# Tuning a minibinder against an NTF2 family protein

The target is a protein of the nuclear transport factor 2 (NTF2) family, possibly a single domain of it. Its binding site combines a greasy patch around two methionines with several acidic side chains.

Target sequence: MSSAPPMTSTPSTSSTAPTTSAAAAKTTAGAIKRMEDLLHALGRGDLKTLCVIAGPAMKKAEAEGVGSCEKAFTGMLSMISAKQKSALRTATVDPAKVATHGGKVEVPASAIRASVTFTEAELGDTVLEYQGDNWYVVD

Starting minibinder, 71 residues: NEVEELEALLNEEERDMLRFYLYMFKKYIKTLRARREAEGKPLTREEIRELFREYLREFREFIERRRRAAQ

Modelled complex:
Amino acid sequence: MSSAPPMTSTPSTSSTAPTTSAAAAKTTAGAIKRMEDLLHALGRGDLKTLCVIAGPAMKKAEAEGVGSCEKAFTGMLSMISAKQKSALRTATVDPAKVATHGGKVEVPASAIRASVTFTEAELGDTVLEYQGDNWYVVD
Amino acid sequence: NEVEELEALLNEEERDMLRFYLYMFKKYIKTLRARREAEGKPLTREEIRELFREYLREFREFIERRRRAAQ
Repeated sequence: MSSAPPMTSTPSTSSTAPTTSAAAAKTTAGAIKRMEDLLHALGRGDLKTLCVIAGPAMKKAEAEGVGSCEKAFTGMLSMISAKQKSALRTATVDPAKVATHGGKVEVPASAIRASVTFTEAELGDTVLEYQGDNWYVVD
Repeated sequence: NEVEELEALLNEEERDMLRFYLYMFKKYIKTLRARREAEGKPLTREEIRELFREYLREFREFIERRRRAAQ
């Protein structure tokens, strides 16, 4: 008898959340996220991201004769198996194994959770320091 | 020395890999030395020598595998 068109509650037209560019958090959790970004970039072979995050460390290495950052990471990527690269793309860092000293965060290879195990000889201990706007690998 | 002898057998790309590998070894030894000093068990010259030989052997095996895969 009465016939009304159905009232559909349309979901609100998208509230576009503003995209916020912010400096990374100056916290241990922020350093861990940065370390995870490094591992994921290594698994992707993303030289640009690697050389941004590890810029300070690779500048020191260049002074010791290793060559440019891109050359060094190209060499490292040649030594990593496809299995290891795949594991790095989803690797995480165990926060219980990370040490914080004097504004630096130290991530041993043993803190890396991945589908394959990485030794200290393969990845080394990584030291991050907050510099201006983000955490960077300095050692 | 062993490194010079090895370098003579490598092409330019392989030498770049060796340079990075040796840099990583230096980093590893620095960390290991610091831990051993904190434990009261200083790392000896002979232990470093043995670790270095193992590192170079592993590098040679890696290069051999890589060369075989390229055939």

The binder's second helix makes most of the contacts, reaching the target's Ala72, Met76 and Met79 as well as its acidic Glu64, Glu120, Asp125 and Asp139. Every structure and every gain, loss or tie below is a computational estimate, not a measurement. Each variant changes binder residues in the parent, the best design so far.

## 1. Tyr23Leu and Lys27Tyr

In the second helix, Tyr23 rests against the target's Ala61 and Val66, while Lys27 hydrogen-bonds to its Asp125 backbone. The variant is predicted to be the weaker binder. No reliable bound structure emerges, and losing either the broad ring or a positive charge near acidic residues could be responsible.

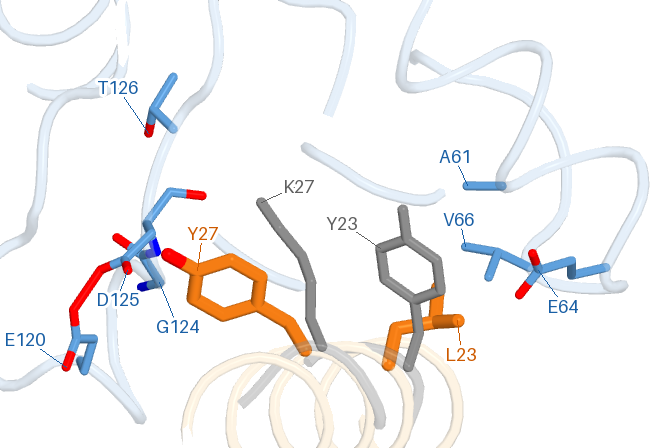
Tyr23Leu and Lys27Tyr overlaid on the parent's pose near the target's Ala61, Val66 and Asp125, with old side chains gray, new ones orange and target residues blue. Dashes in these pictures mark polar contacts in a single prediction; the text follows the consensus of the predictions, so the two can differ.

## 2. Met17Ile and Phe20Val

On the same helix, Met17 touches the target's Met79, and Phe20 its Ala72 and Met76. The changes tighten the modelled grip, and this variant becomes the parent. Ile17 keeps its contact, while Val20 reaches all three target residues. Compact, branched side chains may fit this patch more closely, though neither change is tested alone.

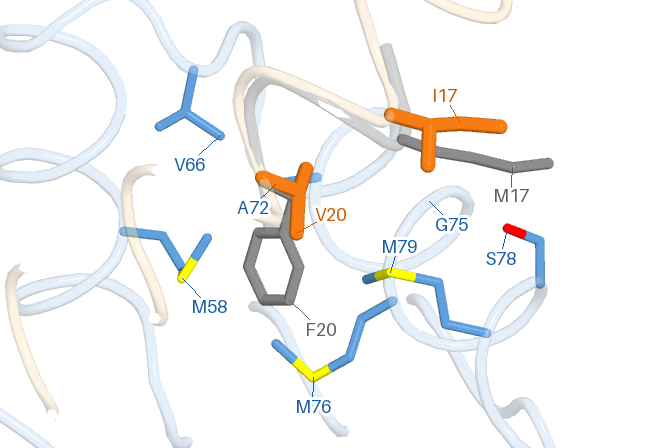
Met17Ile and Phe20Val beside the target's Ala72, Met76 and Met79.

## 3. Ile17Pro and Lys30Arg

Ile17 lies on the target's Met79, and Lys30 forms a salt bridge with its Asp139. The calculations suggest far poorer binding, with no dependable pose. Arginine preserves the charge, so proline is the likelier culprit: it lacks a backbone hydrogen-bond donor and tends to disrupt helices.

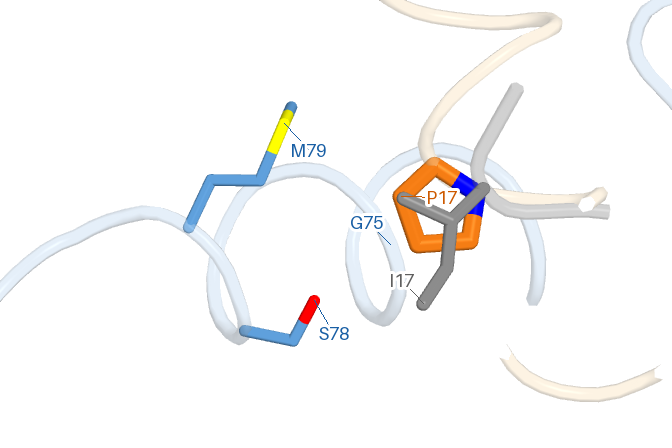
Ile17Pro near the target's Gly75, Ser78 and Met79.

## 4. Arg19Tyr and Phe62His

Arg19 only grazes the target's Gly65 and Val66, while Phe62, on the third helix, covers its Ser78 and Met79. This variant is expected to bind more weakly. Tyr19 stays peripheral. His62 hydrogen-bonds to Ser78 but leaves Met79, as do the binder's Ile17 and Val20. The polar bond seems a poor trade for that hydrophobic cover.

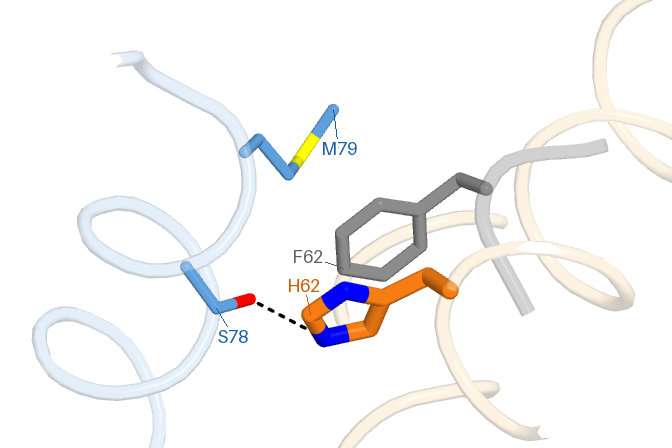
Phe62His with the target's Ser78 and Met79.

## 5. Arg19Ala and Lys26Tyr

Arg19 skims the target's Gly65–Val66 loop, and Lys26 pairs with its Glu64. The predicted grip loosens greatly, and the binder finds no convincing placement. Tyrosine cannot replace the salt bridge, and the two changes each remove a positive charge, which may matter beside an acidic surface.

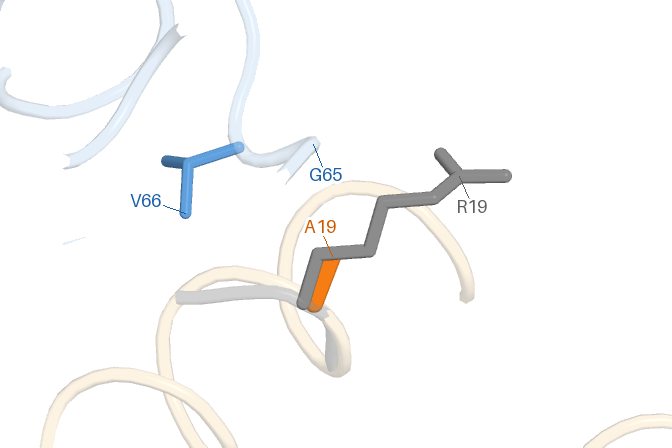
Arg19Ala near the target's Gly65 and Val66.

## 6. Val20Tyr, Tyr21Met and Arg35His

Val20 sits among the target's Ala72, Met76 and Met79, Tyr21 touches Met79, and Arg35 forms salt bridges with the target's Glu120 and Asp125. Modelling suggests poorer binding. Tyr20 adds the target's Val66 and Met21 stays on Met79, but His35 makes no lasting contact. The lost salt bridges or the bulk at position 20 could explain the decline.

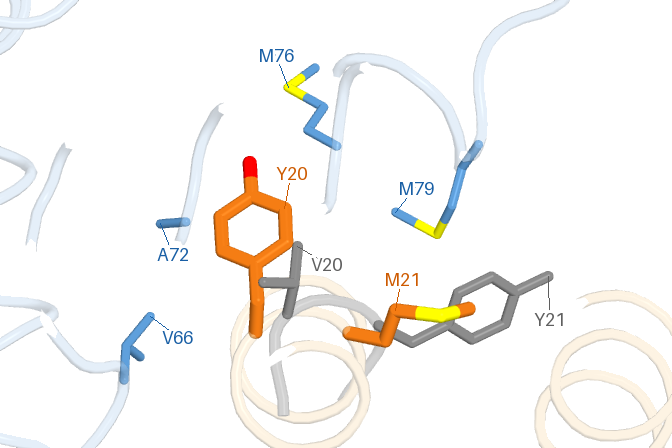
Val20Tyr and Tyr21Met with the target's Val66, Ala72, Met76 and Met79.

## 7. Leu9Glu and Tyr21Ala

Leu9, in the first helix, has no steady hold on the target, and Tyr21 leans on its Met79. The variant is predicted to be a much stronger binder and takes over as parent. Glu9 remains off the interface, Ala21 still touches Met79, and the binder's Tyr55 loses a hydrogen bond to the target's Ala121 backbone. These contacts do not explain the gain. Small, helix-friendly alanine may ease the fit, but Glu9 could contribute too.

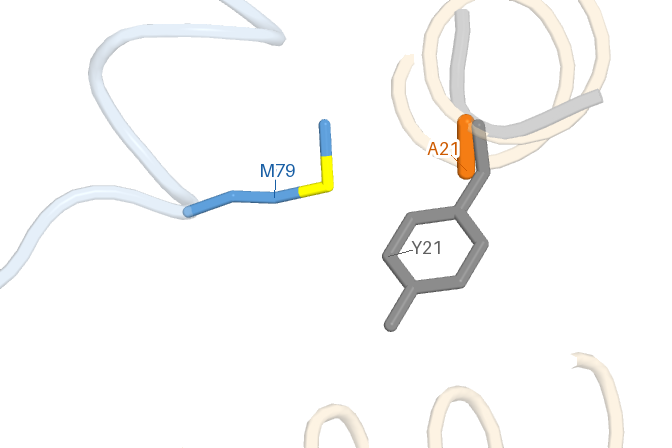
Tyr21Ala next to the target's Met79.

## 8. Asn1Ser, Arg33Lys and Arg65Ala

Asn1 begins the chain, while Arg33 and Arg65 belong to the second and third helices. None consistently touches the target. The computed grip stays about as it was, and the parent is kept. The replacements make no stable contacts either, which fits the neutral result.

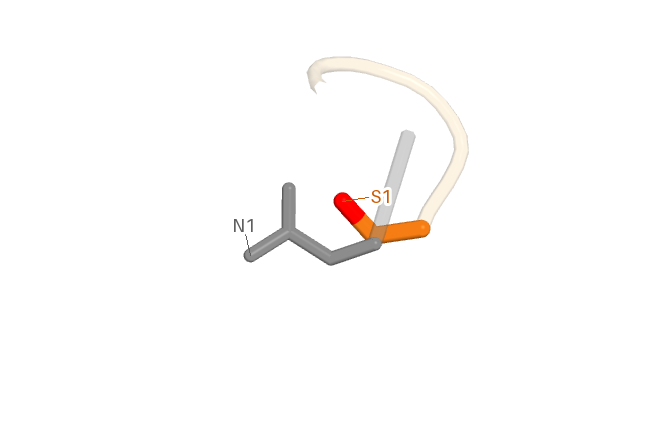
Asn1Ser, with no target residue close enough to draw.

## 9. Arg35Lys and Phe62Gln

Arg35 pairs with the target's Glu120, and Phe62 lies over its Ser78 and Met79. The prediction is for poorer binding. Lys35 keeps the charge but loses the salt bridge, perhaps because its reach is shorter. Gln62 touches only Met79, where the binder's Phe59 and Ile63 move in as Val20 and Ala21 lose contact. Either change could be costly.

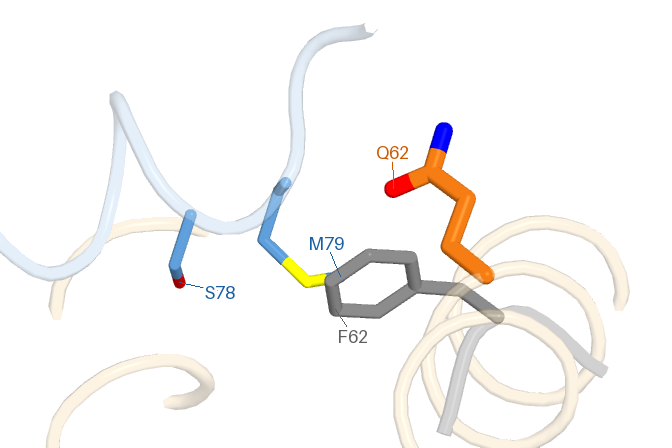
Phe62Gln with the target's Ser78 and Met79.

## 10. Arg19Lys, Val20Phe and Ala21Phe

Arg19 brushes the target's Gly65 and Val66, Val20 nestles against its Ala72, Met76 and Met79, and Ala21 also meets Met79. This variant is modelled as a far weaker binder. Lys19 remains marginal and Phe21 keeps Met79, but Phe20 exchanges Met79 for Val66. Two neighboring rings may crowd a surface better suited to small side chains.

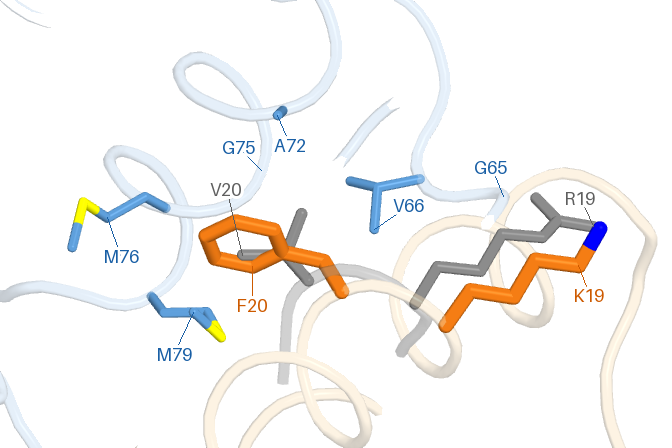
Arg19Lys and Val20Phe near the target's Gly65, Val66, Ala72, Met76 and Met79.

## 11. Val20Ala, Tyr28Phe and Lys30Tyr

Val20 occupies the target's methionine patch, and Tyr28 lies against its Glu120 and Ala121. Lys30 has no steady partner in this parent. The expected grip slackens sharply, leaving no trustworthy pose. Alanine may underfill the patch, although the lost hydroxyl at 28 and charge at 30 are also suspects.

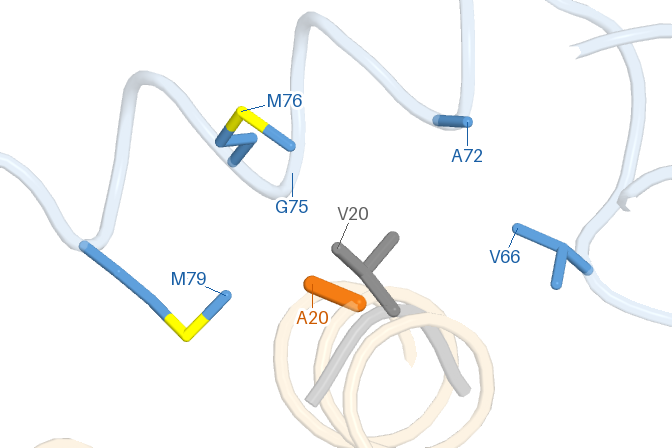
Val20Ala superimposed on the parent's pose near the target's Ala72, Met76 and Met79.

## 12. Ala21Val, Lys26Gln and Lys27Glu

Ala21 contacts the target's Met79, Lys26 forms a salt bridge with its Glu64, and Lys27 hovers near its Asp125 and Asp139. The calculations point to much poorer binding. Val21 retains Met79, but Gln26 hardly reaches Glu64, and Glu27 puts a negative charge near both Glu64 and Asp139. Repulsion and lost attraction probably outweigh gains elsewhere, including a salt bridge from the binder's Arg35 to Asp125.

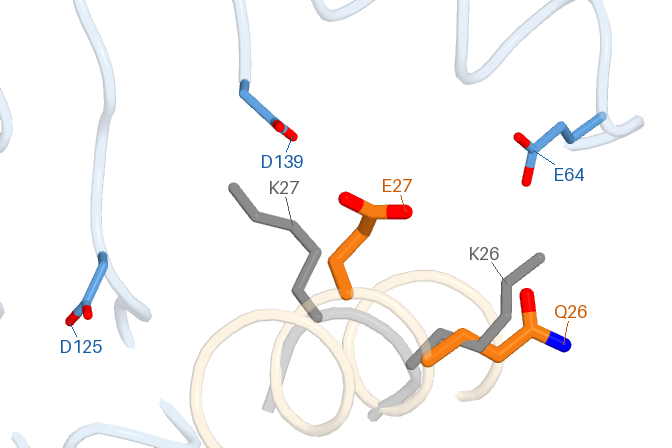
Lys26Gln and Lys27Glu with the target's Glu64, Asp125 and Asp139.

## 13. Val20Thr and Lys27Pro

Val20 presses on the target's Ala72, Met76 and Met79, while Lys27 only just reaches its Asp125 and Asp139. The variant is predicted to bind far more weakly, and its placement is uncertain. Proline in the middle of the binding helix is a likely cause, and threonine also brings a hydroxyl to a greasy spot.

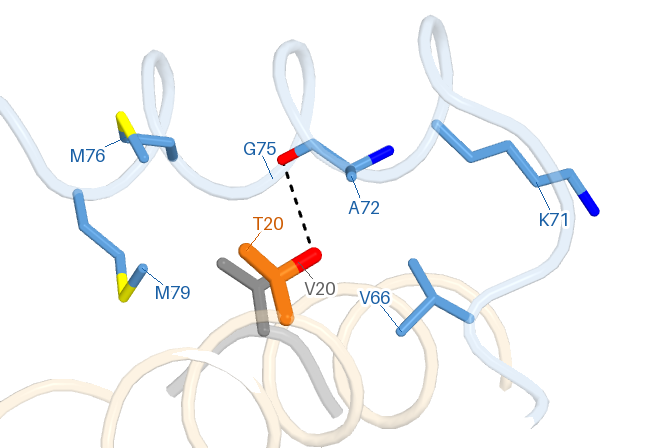
Val20Thr near the target's Ala72, Gly75, Met76 and Met79.

## 14. Asp16Gln, Ile17Arg and Thr31Val

Asp16 forms a salt bridge with the target's Lys71, Ile17 rests on its Met79, and Thr31 lightly touches its Glu120 and Asp125. The modelled grip becomes much looser, with no well-defined complex. Removing an ion pair while placing a charge against methionine offers a plausible explanation.

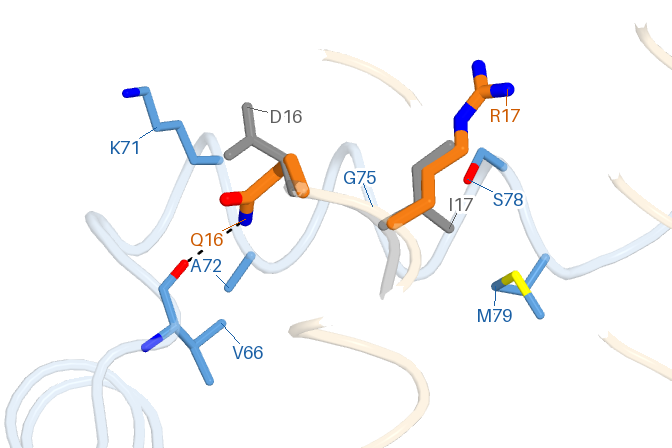
Asp16Gln and Ile17Arg near the target's Lys71, Gly75 and Met79.

## 15. Ala34Arg, Glu46Arg and Ile63Val

Ala34 is in the second helix, Glu46 and Ile63 are in the third, and none has a persistent target contact. Modelling suggests better binding, so this variant becomes the parent. The new residues also stay clear of the target, though the binder's Thr31 settles onto the target's Asp125 and its Met24 leaves the target's Glu122. Direct contacts explain little here, but added positive charge may attract the acidic site from a distance.

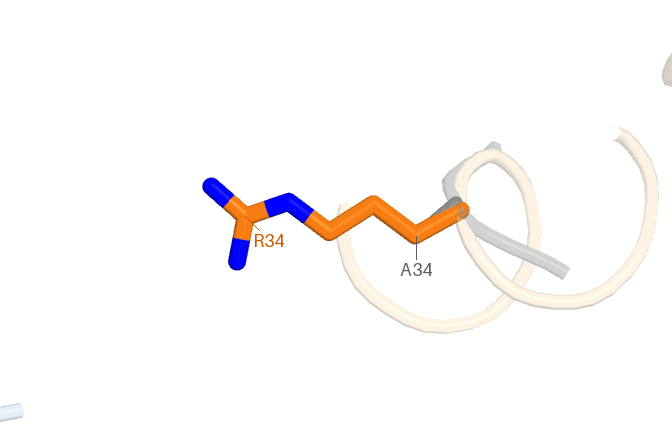
Ala34Arg, with no target residue near enough to show.

## 16. Arg19Tyr and Val20Ser

Arg19 sits at the edge of the target's Gly65 and Val66, and Val20 contacts its Ala72, Met76 and Met79. The variant is expected to be a much weaker binder. Tyr19 scarcely touches Val66. Ser20 hydrogen-bonds to the Ala72 backbone and meets the target's Gly75, but gives up both methionines, probably losing more than it gains.

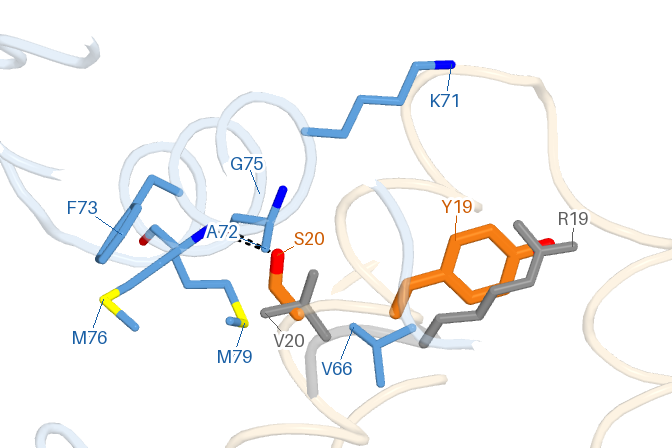
Arg19Tyr and Val20Ser near the target's Val66, Ala72, Gly75, Met76 and Met79.

## 17. Arg19Phe and Val20Phe

Again, Arg19 skirts the target's Gly65–Val66 loop, and Val20 sits on its methionine patch. The computed grip weakens greatly. Phe19 makes little contact, Phe20 trades the target's Met79 for Met58, and the binder's Met24 loses the target's Met76. The ring at 20 may disturb the packing, though the missing charge at 19 could also count.

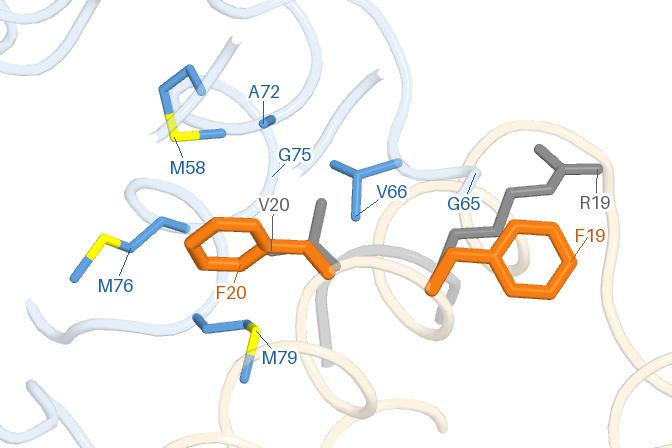
Arg19Phe and Val20Phe near the target's Met58, Val66, Ala72, Met76 and Met79.

## What this target wants

Variant 15 is the best design overall, with a confidently modelled interface and much stronger predicted binding than the start. It carries Leu9Glu, Met17Ile, Phe20Val, Tyr21Ala, Ala34Arg, Glu46Arg and Ile63Val.

Final sequence: NEVEELEAELNEEERDILRVALYMFKKYIKTLRRRREAEGKPLTRREIRELFREYLREFREFVERRRRAAQ

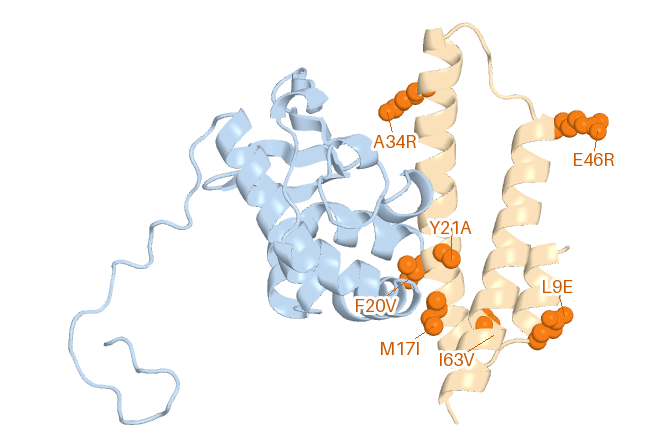
The final complex, with the target pale blue, the binder pale orange and side chains that differ from the start as orange spheres.

Because every variant combines changes, preferences at single positions remain inferences. At the center, the predictions favor hydrophobic cover for the target's Ala72, Met76 and Met79. The binder supplies it with branched Ile17 and Val20, small Ala21, flexible Met24 and aromatic Phe62. Valine appears to suit position 20, since variants with larger, smaller or more polar residues there all fare worse.

Around that center, the models favor complementary charges: the binder's Asp16 for the target's Lys71, Lys26 for Glu64, and Arg35 for Glu120. The binder's Tyr23 adds a ring against the target's Ala61, Glu64 and Val66, while Tyr28 covers Glu120 and Ala121, and Thr31 meets Asp125. Extra positive charge outside the interface may help.

The predictions argue against proline in the binding helix, a negative charge at 27, bulky rings at 20 and 21, and polar replacements at 17, 20 or 62, even when these bring a new hydrogen bond.